Designing a minibinder for an anti-sigma factor antagonist

A lone tyrosine sits on a helix of the target, an anti-sigma factor antagonist from Petrotogaceae, in a site of greasy side chains and lysines. A helical minibinder of 74 residues is modelled against it. All structures and binding effects here are computed rather than measured, and may be mistaken.

Target sequence: MKKEIYGNSATIFLQGRIDITNSEELRDELNELAENGIKRIFIDMSKLDYIDSSGLGRILYFFMNYKKKGGSMELHNVRNENVKKVIEIVKLDKIIPVREYDVE

Starting binder: DDEEEEEEEVYRSLLDLMRMLAEQVGDPYFIDLVDRVERMFEENDEDADDEAFRVLQLLLDKVLKKELEKERRQ

Structure prediction before any mutation:
């Protein structure tokens, strides 16, 4: 997973699939950012084509604990229609801010 | 004092999410699981956080499998 760090903010770029084969990597990347003092995390989903309960669970569980410690997290640029559906099914957008960037 | 309020908000938000997911599954067994997690938090059970994560992941799995399997069968 690609990540970019900007001061006390960071973006993790998801691409392809997040499932049981790599959801622990996502957990580890998120935990590392928090351990390093990052206060704002953005998860870019523009190239994400699939996510299941293992990926969603890692994101939600991390978010709840991260917010408790003063951190903030947002999901950015959800483009894939199946991923949008999954997010709506579990109501993730009612819990974590979901934003899209417009080109004007 | 603000820290204590934030812990209660996270705890209540997590339980609210888990109940919403359990209702989406539509099986009362999962409502009972969420009620157990709530009791563990109320009793300050040291395993409450681990159990909450386990139940959360299980609920997400059940909801997603139910909805995605409907799509594949059609």
């Amino acid at each position: 997973m690609k990540k970019e760090i900007y001061g006390n903010s960071a973006t993790i770029f998801l691409q392809g699939r997040i499932d049981i084969t790599n959801s622990e990597e996502l957990r580890d990347e998120l935990n590392e950012l928090a351990e390093n003092g990052i206060k704002r995390i953005f998860i870019d989903m523009s190239k994400l084509d699939y996510i299941d309960s293992s990926g969603l669970g890692r994101i939600l569980y991390f978010f709840m604990n991260y917010k408790k410690k003063g951190g903030s997290m947002e999901l950015h640029n959800v483009r894939n229609e199946n991923v949008k559906k999954v997010i709506e099914i579990v109501k993730l957008d009612k819990i974590i801010p979901v934003r899209e960037y417009d080109v004007e | 004092d603000d820290e204590e309020e934030e812990e209660e908000e996270v705890y209540r938000s997590l339980l609210d999410l888990m109940r919403m997911l359990a209702e989406q599954v539509g099986d009362p067994y999962f409502i009972d699981l969420v009620d157990r997690v709530e009791r563990m938090f109320e009793e300050n059970d040291e395993d409450a956080d681990d159990e909450a994560f386990r139940v959360l992941q299980l609920l997400l799995d059940k909801v997603l499998k139910k909805e995605l399997e409907k799509e594949r069968r059609q």

The binder's first helix initially runs from target Lys68 past Met64 and Ile95 to Val90. Its third helix runs from that tyrosine, Tyr61, to Lys85. Each design modifies the best design so far and is compared with it.

What do D61E and L64G do in the third helix? Binder Asp61 grazes target Ser53, while Leu64 rests against target Val86, Ile89 and Val90.

Result: The calculation strongly disfavors the pair and finds no reliable bound arrangement. Glycine removes a hydrophobic side chain and tends to loosen helices, making it the likelier cause, though the changes are not separated.

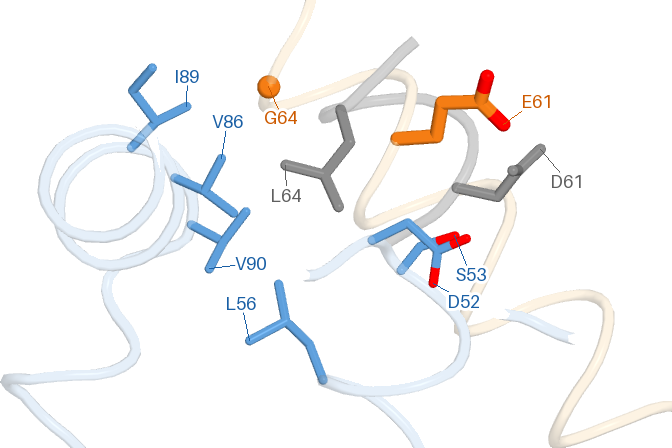
L64G and D61E near target Ser53, Val86, Ile89 and Val90, with old side chains gray, new ones orange and target residues blue. Each close-up shows one of several predicted models, with close polar atoms joined by dashes; the description keeps to bonds found in a majority of the models.

How do L60E and E71N fare? Binder Leu60 nestles among target Ser53, Leu56, Leu60 and Val90, and Glu71 forms a salt bridge with target Lys85.

Result: Binding is predicted to be impaired. Glu60 hydrogen-bonds to the target's Gly57 backbone but loses target Leu60, and Asn71 reduces the salt bridge to a hydrogen bond. A charge in greasy surroundings and weaker pairing with the lysine may both cost something.

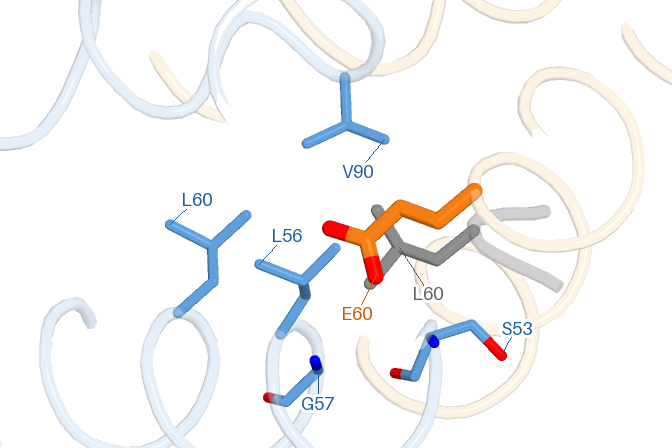
L60E among target Ser53, Leu56, Gly57, Leu60 and Val90.

What comes of S13M in the first helix? Binder Ser13 only brushes target Met64.

Result: The calculation favors it, and the change is kept. Met13 reaches target Phe63, Lys67 and Ile95, probably because a long, flexible hydrophobe covers surface that serine cannot. Elsewhere, binder Asp49 gains a salt bridge with target Lys68.

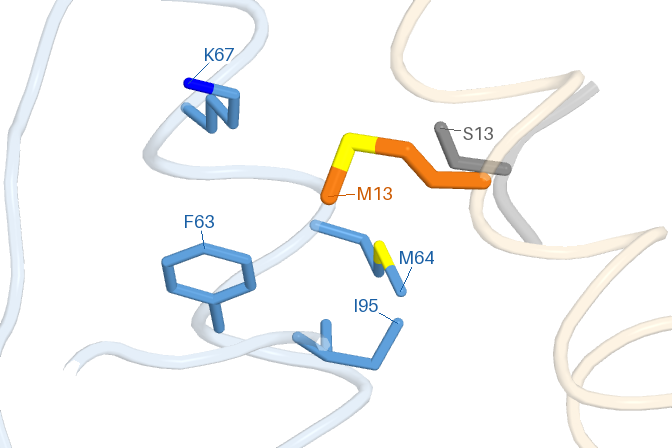
S13M beside target Phe63, Met64, Lys67 and Ile95.

What happens with L60F and L64D? Both binder leucines meet target Ser53 and Val90, with Leu60 also against target Leu56 and Leu60, and Leu64 against Val86 and Ile89.

Result: Predicted binding is greatly impaired, and no dependable complex emerges. The ring may crowd its niche, the aspartate may be stranded on a nonpolar surface, or both.

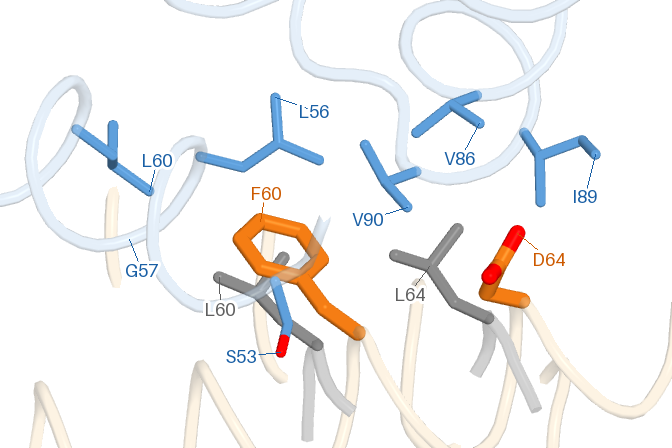
L60F and L64D facing target Leu56, Leu60, Val86, Ile89 and Val90.

What is the effect of M13V? Binder Met13 lies against target Phe63, Lys67 and Ile95.

Result: Valine is disfavored by the calculation. It touches target Met64 instead, and further along the helix the binder loses contacts with target Ile89 and Val90. A short, branched side chain apparently cannot reproduce methionine's reach.

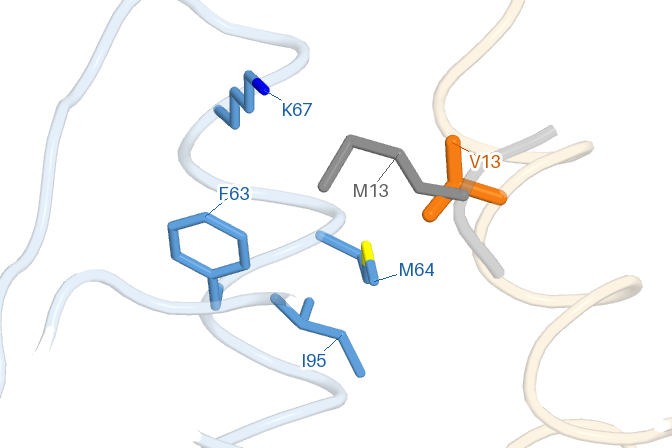
M13V near target Phe63, Met64, Lys67 and Ile95.

How does the third helix respond to F53Y and L68F? Binder Phe53 leans on target Tyr61, and Leu68 skims target Lys85 and Ile89.

Result: The pair is predicted to improve binding and is carried forward. Tyr53 stays against target Tyr61, Phe68 just grazes target Val86, and binder Met13 adds a contact with target Met64. These small shifts do not clearly explain the gain.

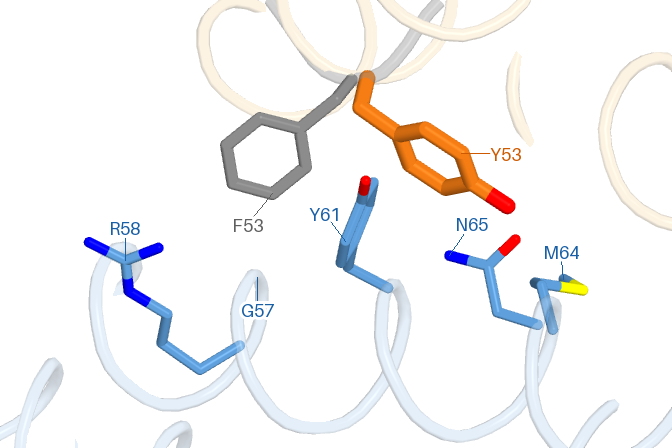
F53Y beside target Gly57, Arg58 and Tyr61.

What about E6R and L17Y in the first helix? Binder Glu6 touches target Lys67 and Lys68, forming a salt bridge with the former. Leu17 contacts target Leu60 and Ile95.

Result: Favored by the calculation, this becomes the best design so far. Arg6 gives up the salt bridge but hydrogen-bonds to the target's Lys68 backbone and reaches Gly70. Tyr17 keeps leucine's partners and adds a hydrogen bond to the target's Val90 backbone, while binder Tyr11 gains one to target Lys68. Either change could supply the benefit.

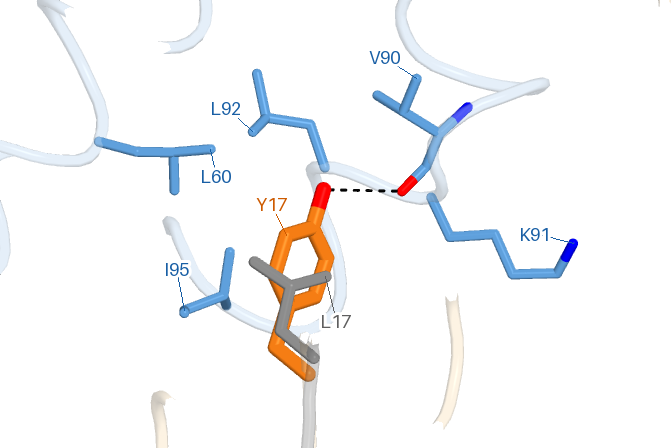
L17Y near target Leu60, Val90 and Ile95.

What follows from R12Q and D49N? Binder Arg12 has no lasting contact with the target, while Asp49 pairs with target Lys68.

Result: The calculation is essentially indifferent, so neither is adopted. Gln12 stays clear of the target and Asn49 only brushes Lys68, suggesting that this salt bridge contributes little.

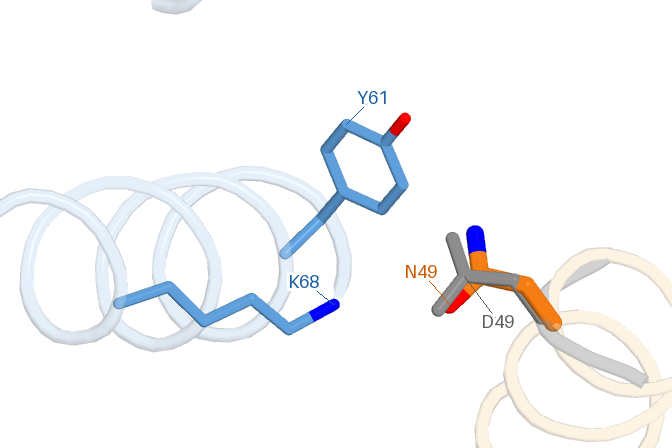
D49N near target Tyr61 and Lys68.

How do L60S and E71K compare? Binder Leu60 sits against target Leu56, Leu60 and Val90, and Glu71 pairs with target Lys85.

Result: The calculation disfavors them. Ser60 makes only glancing contact with target Ser53 and Val90, and Lys71 has no steady partner. Lost hydrophobic contact and a like charge near target Lys85 are both plausible causes.

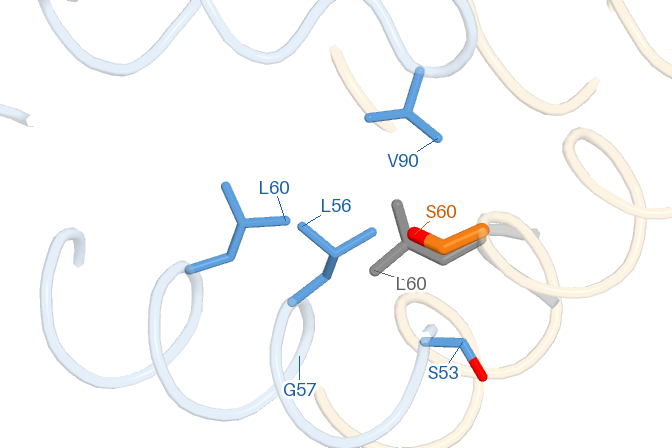
L60S among target Ser53, Leu56, Leu60 and Val90.

Does K62R make a difference? Binder Lys62, in the third helix, makes no sustained contact with the target.

Result: Predicted binding is about the same, and lysine stays. Arginine also finds no partner, and it preserves the charge.

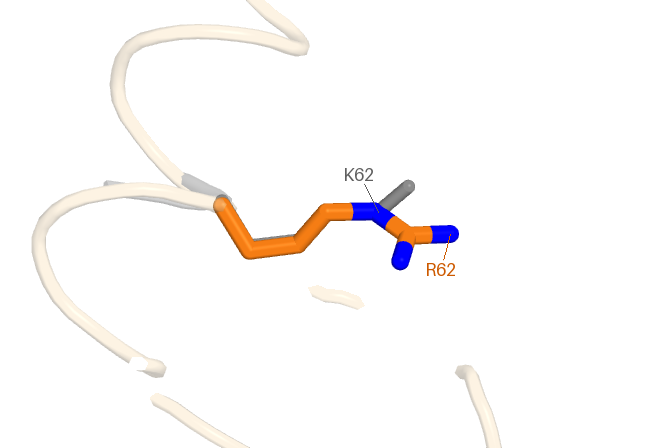
K62R, with no target residue near enough to be drawn.

What does E46P do? Binder Glu46 lies in a loop, without regular target contact.

Result: The calculation shows no real preference, so glutamate remains. Pro46 also stays off the target, and the loop seems to tolerate its rigid ring.

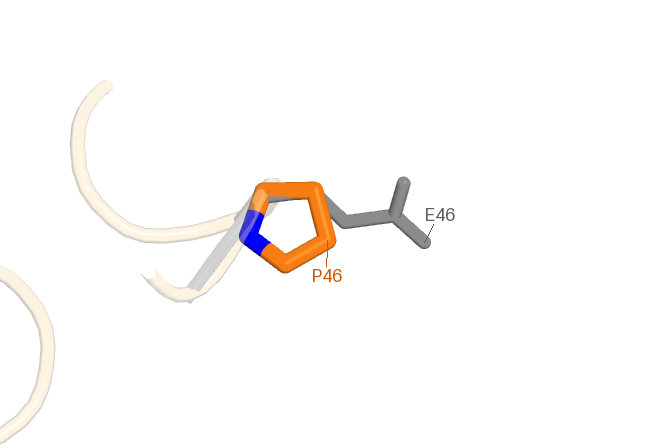
E46P, with no target residue within drawing range.

Where do L14M and A52L lead? Binder Leu14, in the first helix, touches target Met64. Ala52, in the third, has no consistent partner.

Result: Predicted binding improves, and both changes are kept. Met14 spans target Leu60, Met64 and Ile95, while Leu52 meets target Tyr61 and Met64. Binder Tyr11 also reaches target Met64, and Tyr53 hydrogen-bonds to target Arg58. Fuller hydrophobic coverage from both helices is the likely reason, though each change's share is unknown.

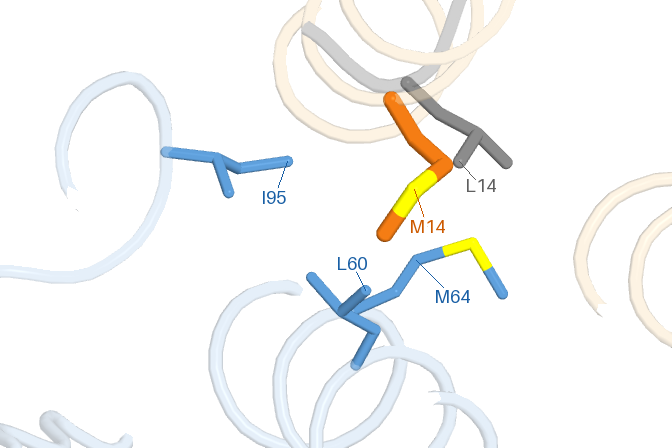
L14M beside target Leu60, Met64 and Ile95.

What do D49A and L56Y bring to the third helix? Binder Asp49 now only grazes target Tyr61 and Lys68, and Leu56 rests on target Leu60.

Result: The design is strongly disfavored by the calculation. Ala49 loses touch with the target. Tyr56 contacts target Gly57 and Leu60 and hydrogen-bonds to the backbone of Gly57 and Tyr61, but the first helix loses contacts with target Phe63, Lys68 and Gly70. Since position 49 tolerated asparagine, the bulky ring is the likelier cause, perhaps by wedging the partners apart.

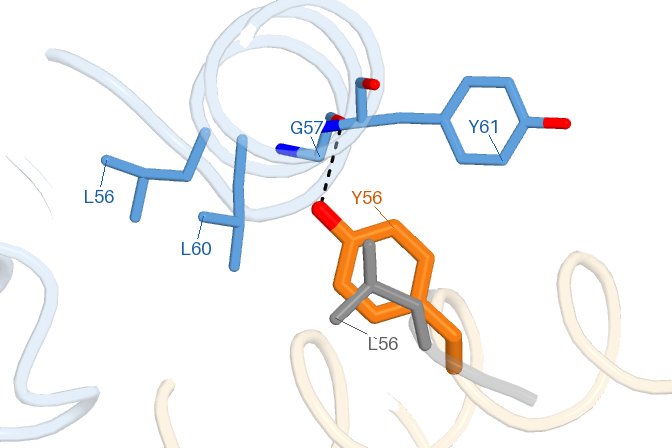
L56Y near target Leu56, Gly57, Leu60 and Tyr61.

How do E7T and Y17K play out? Binder Glu7 lies against target Lys68. Tyr17 contacts target Leu60 and Ile95 and bonds to the Val90 backbone.

Result: A large impairment of binding is predicted. Thr7 still touches target Lys68. Lys17 hydrogen-bonds to the backbone of target Val90 and Lys91 and keeps Ile95, but loses Leu60, while binder Met14 slips off Ile95. Backbone bonds probably cannot repay the cost of a charge in this hydrophobic patch, although losing Glu7's negative charge may also matter.

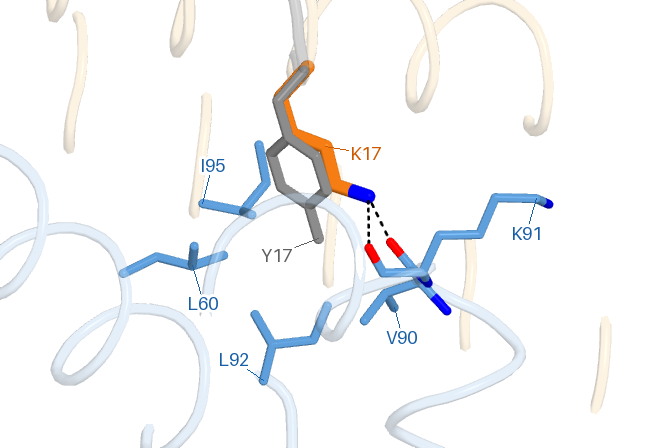
Y17K near target Leu60, Val90, Lys91 and Ile95.

What is the outcome of M13A with Y17F? Binder Met13 covers target Phe63, Lys67 and Ile95, while Tyr17 meets target Leu60, Ile95 and the Val90 backbone.

Result: Predicted binding hardly moves, and the best design so far stands. Ala13 merely grazes target Ile95. Phe17 loses the hydrogen bond but contacts target Leu60, Leu92 and Ile95. Phenylalanine may offset the loss of methionine, or Met13 may matter less now that Met14 also reaches Ile95.

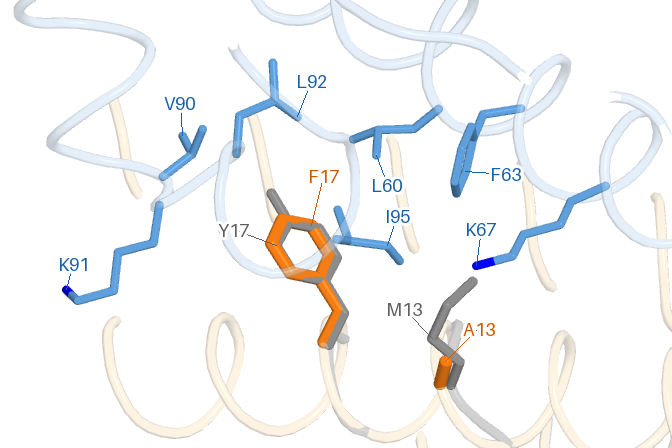
Y17F and M13A near target Leu60, Phe63, Lys67, Leu92 and Ile95.

Do D49N and D50E alter the picture? Both binder aspartates skim target Tyr61, and Asp49 also skims Lys68.

Result: The calculation neither favors nor disfavors the pair, which is not adopted. Both new residues remain marginal, with Asn49 also brushing target Met64, so this edge seems tolerant of similar polar side chains.

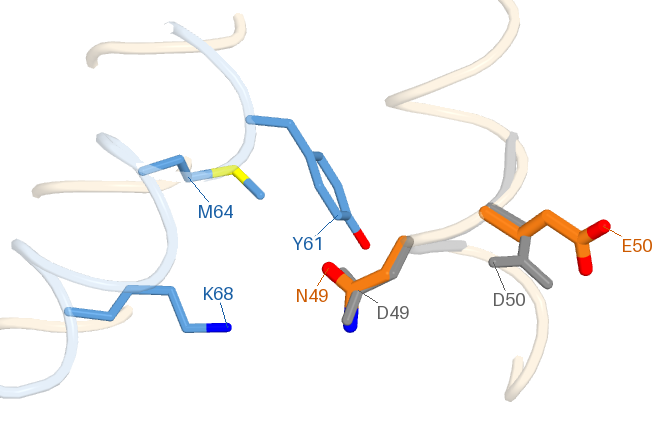
D49N and D50E near target Tyr61, Met64 and Lys68.

The best design overall carries E6R, S13M, L14M, L17Y, A52L, F53Y and L68F. It is predicted to bind far better than the start, with a confidently modelled interface.

Final binder: DDEEEREEEVYRMMLDYMRMLAEQVGDPYFIDLVDRVERMFEENDEDADDELYRVLQLLLDKVLKKEFEKERRQ

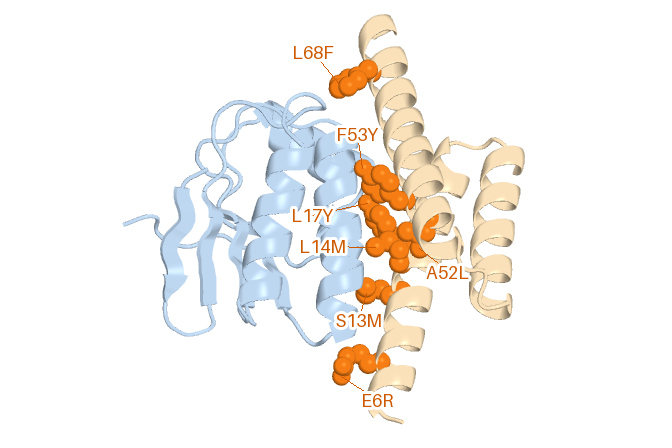
The final complex, with the target pale blue, the binder pale orange and side chains that differ from the start as orange spheres.

The predictions favor broad hydrophobic coverage of this target. On the binder's first helix, that means methionine at 14 and an aromatic ring at 17, over target Leu60, Met64 and Ile95. Methionine at 13 is favored over serine or valine, though alanine is tolerated alongside Phe17. On the third helix, Leu52 and Tyr53 meet target Tyr61, and leucines at 56, 60 and 64 cover the surface from target Leu56 and Leu60 to Val86, Ile89 and Val90. At the rim, the favored design has Arg6 bonding to the target's Lys68 backbone and Glu71 pairing with target Lys85.

The calculations argue against charge at binder positions 17, 60 and 64, tiny side chains at 60 and 64, and rings at 56 and 60, though each warning comes from paired changes. The changes tried at 12, 46, 50 and 62, and asparagine at 49, make little predicted difference.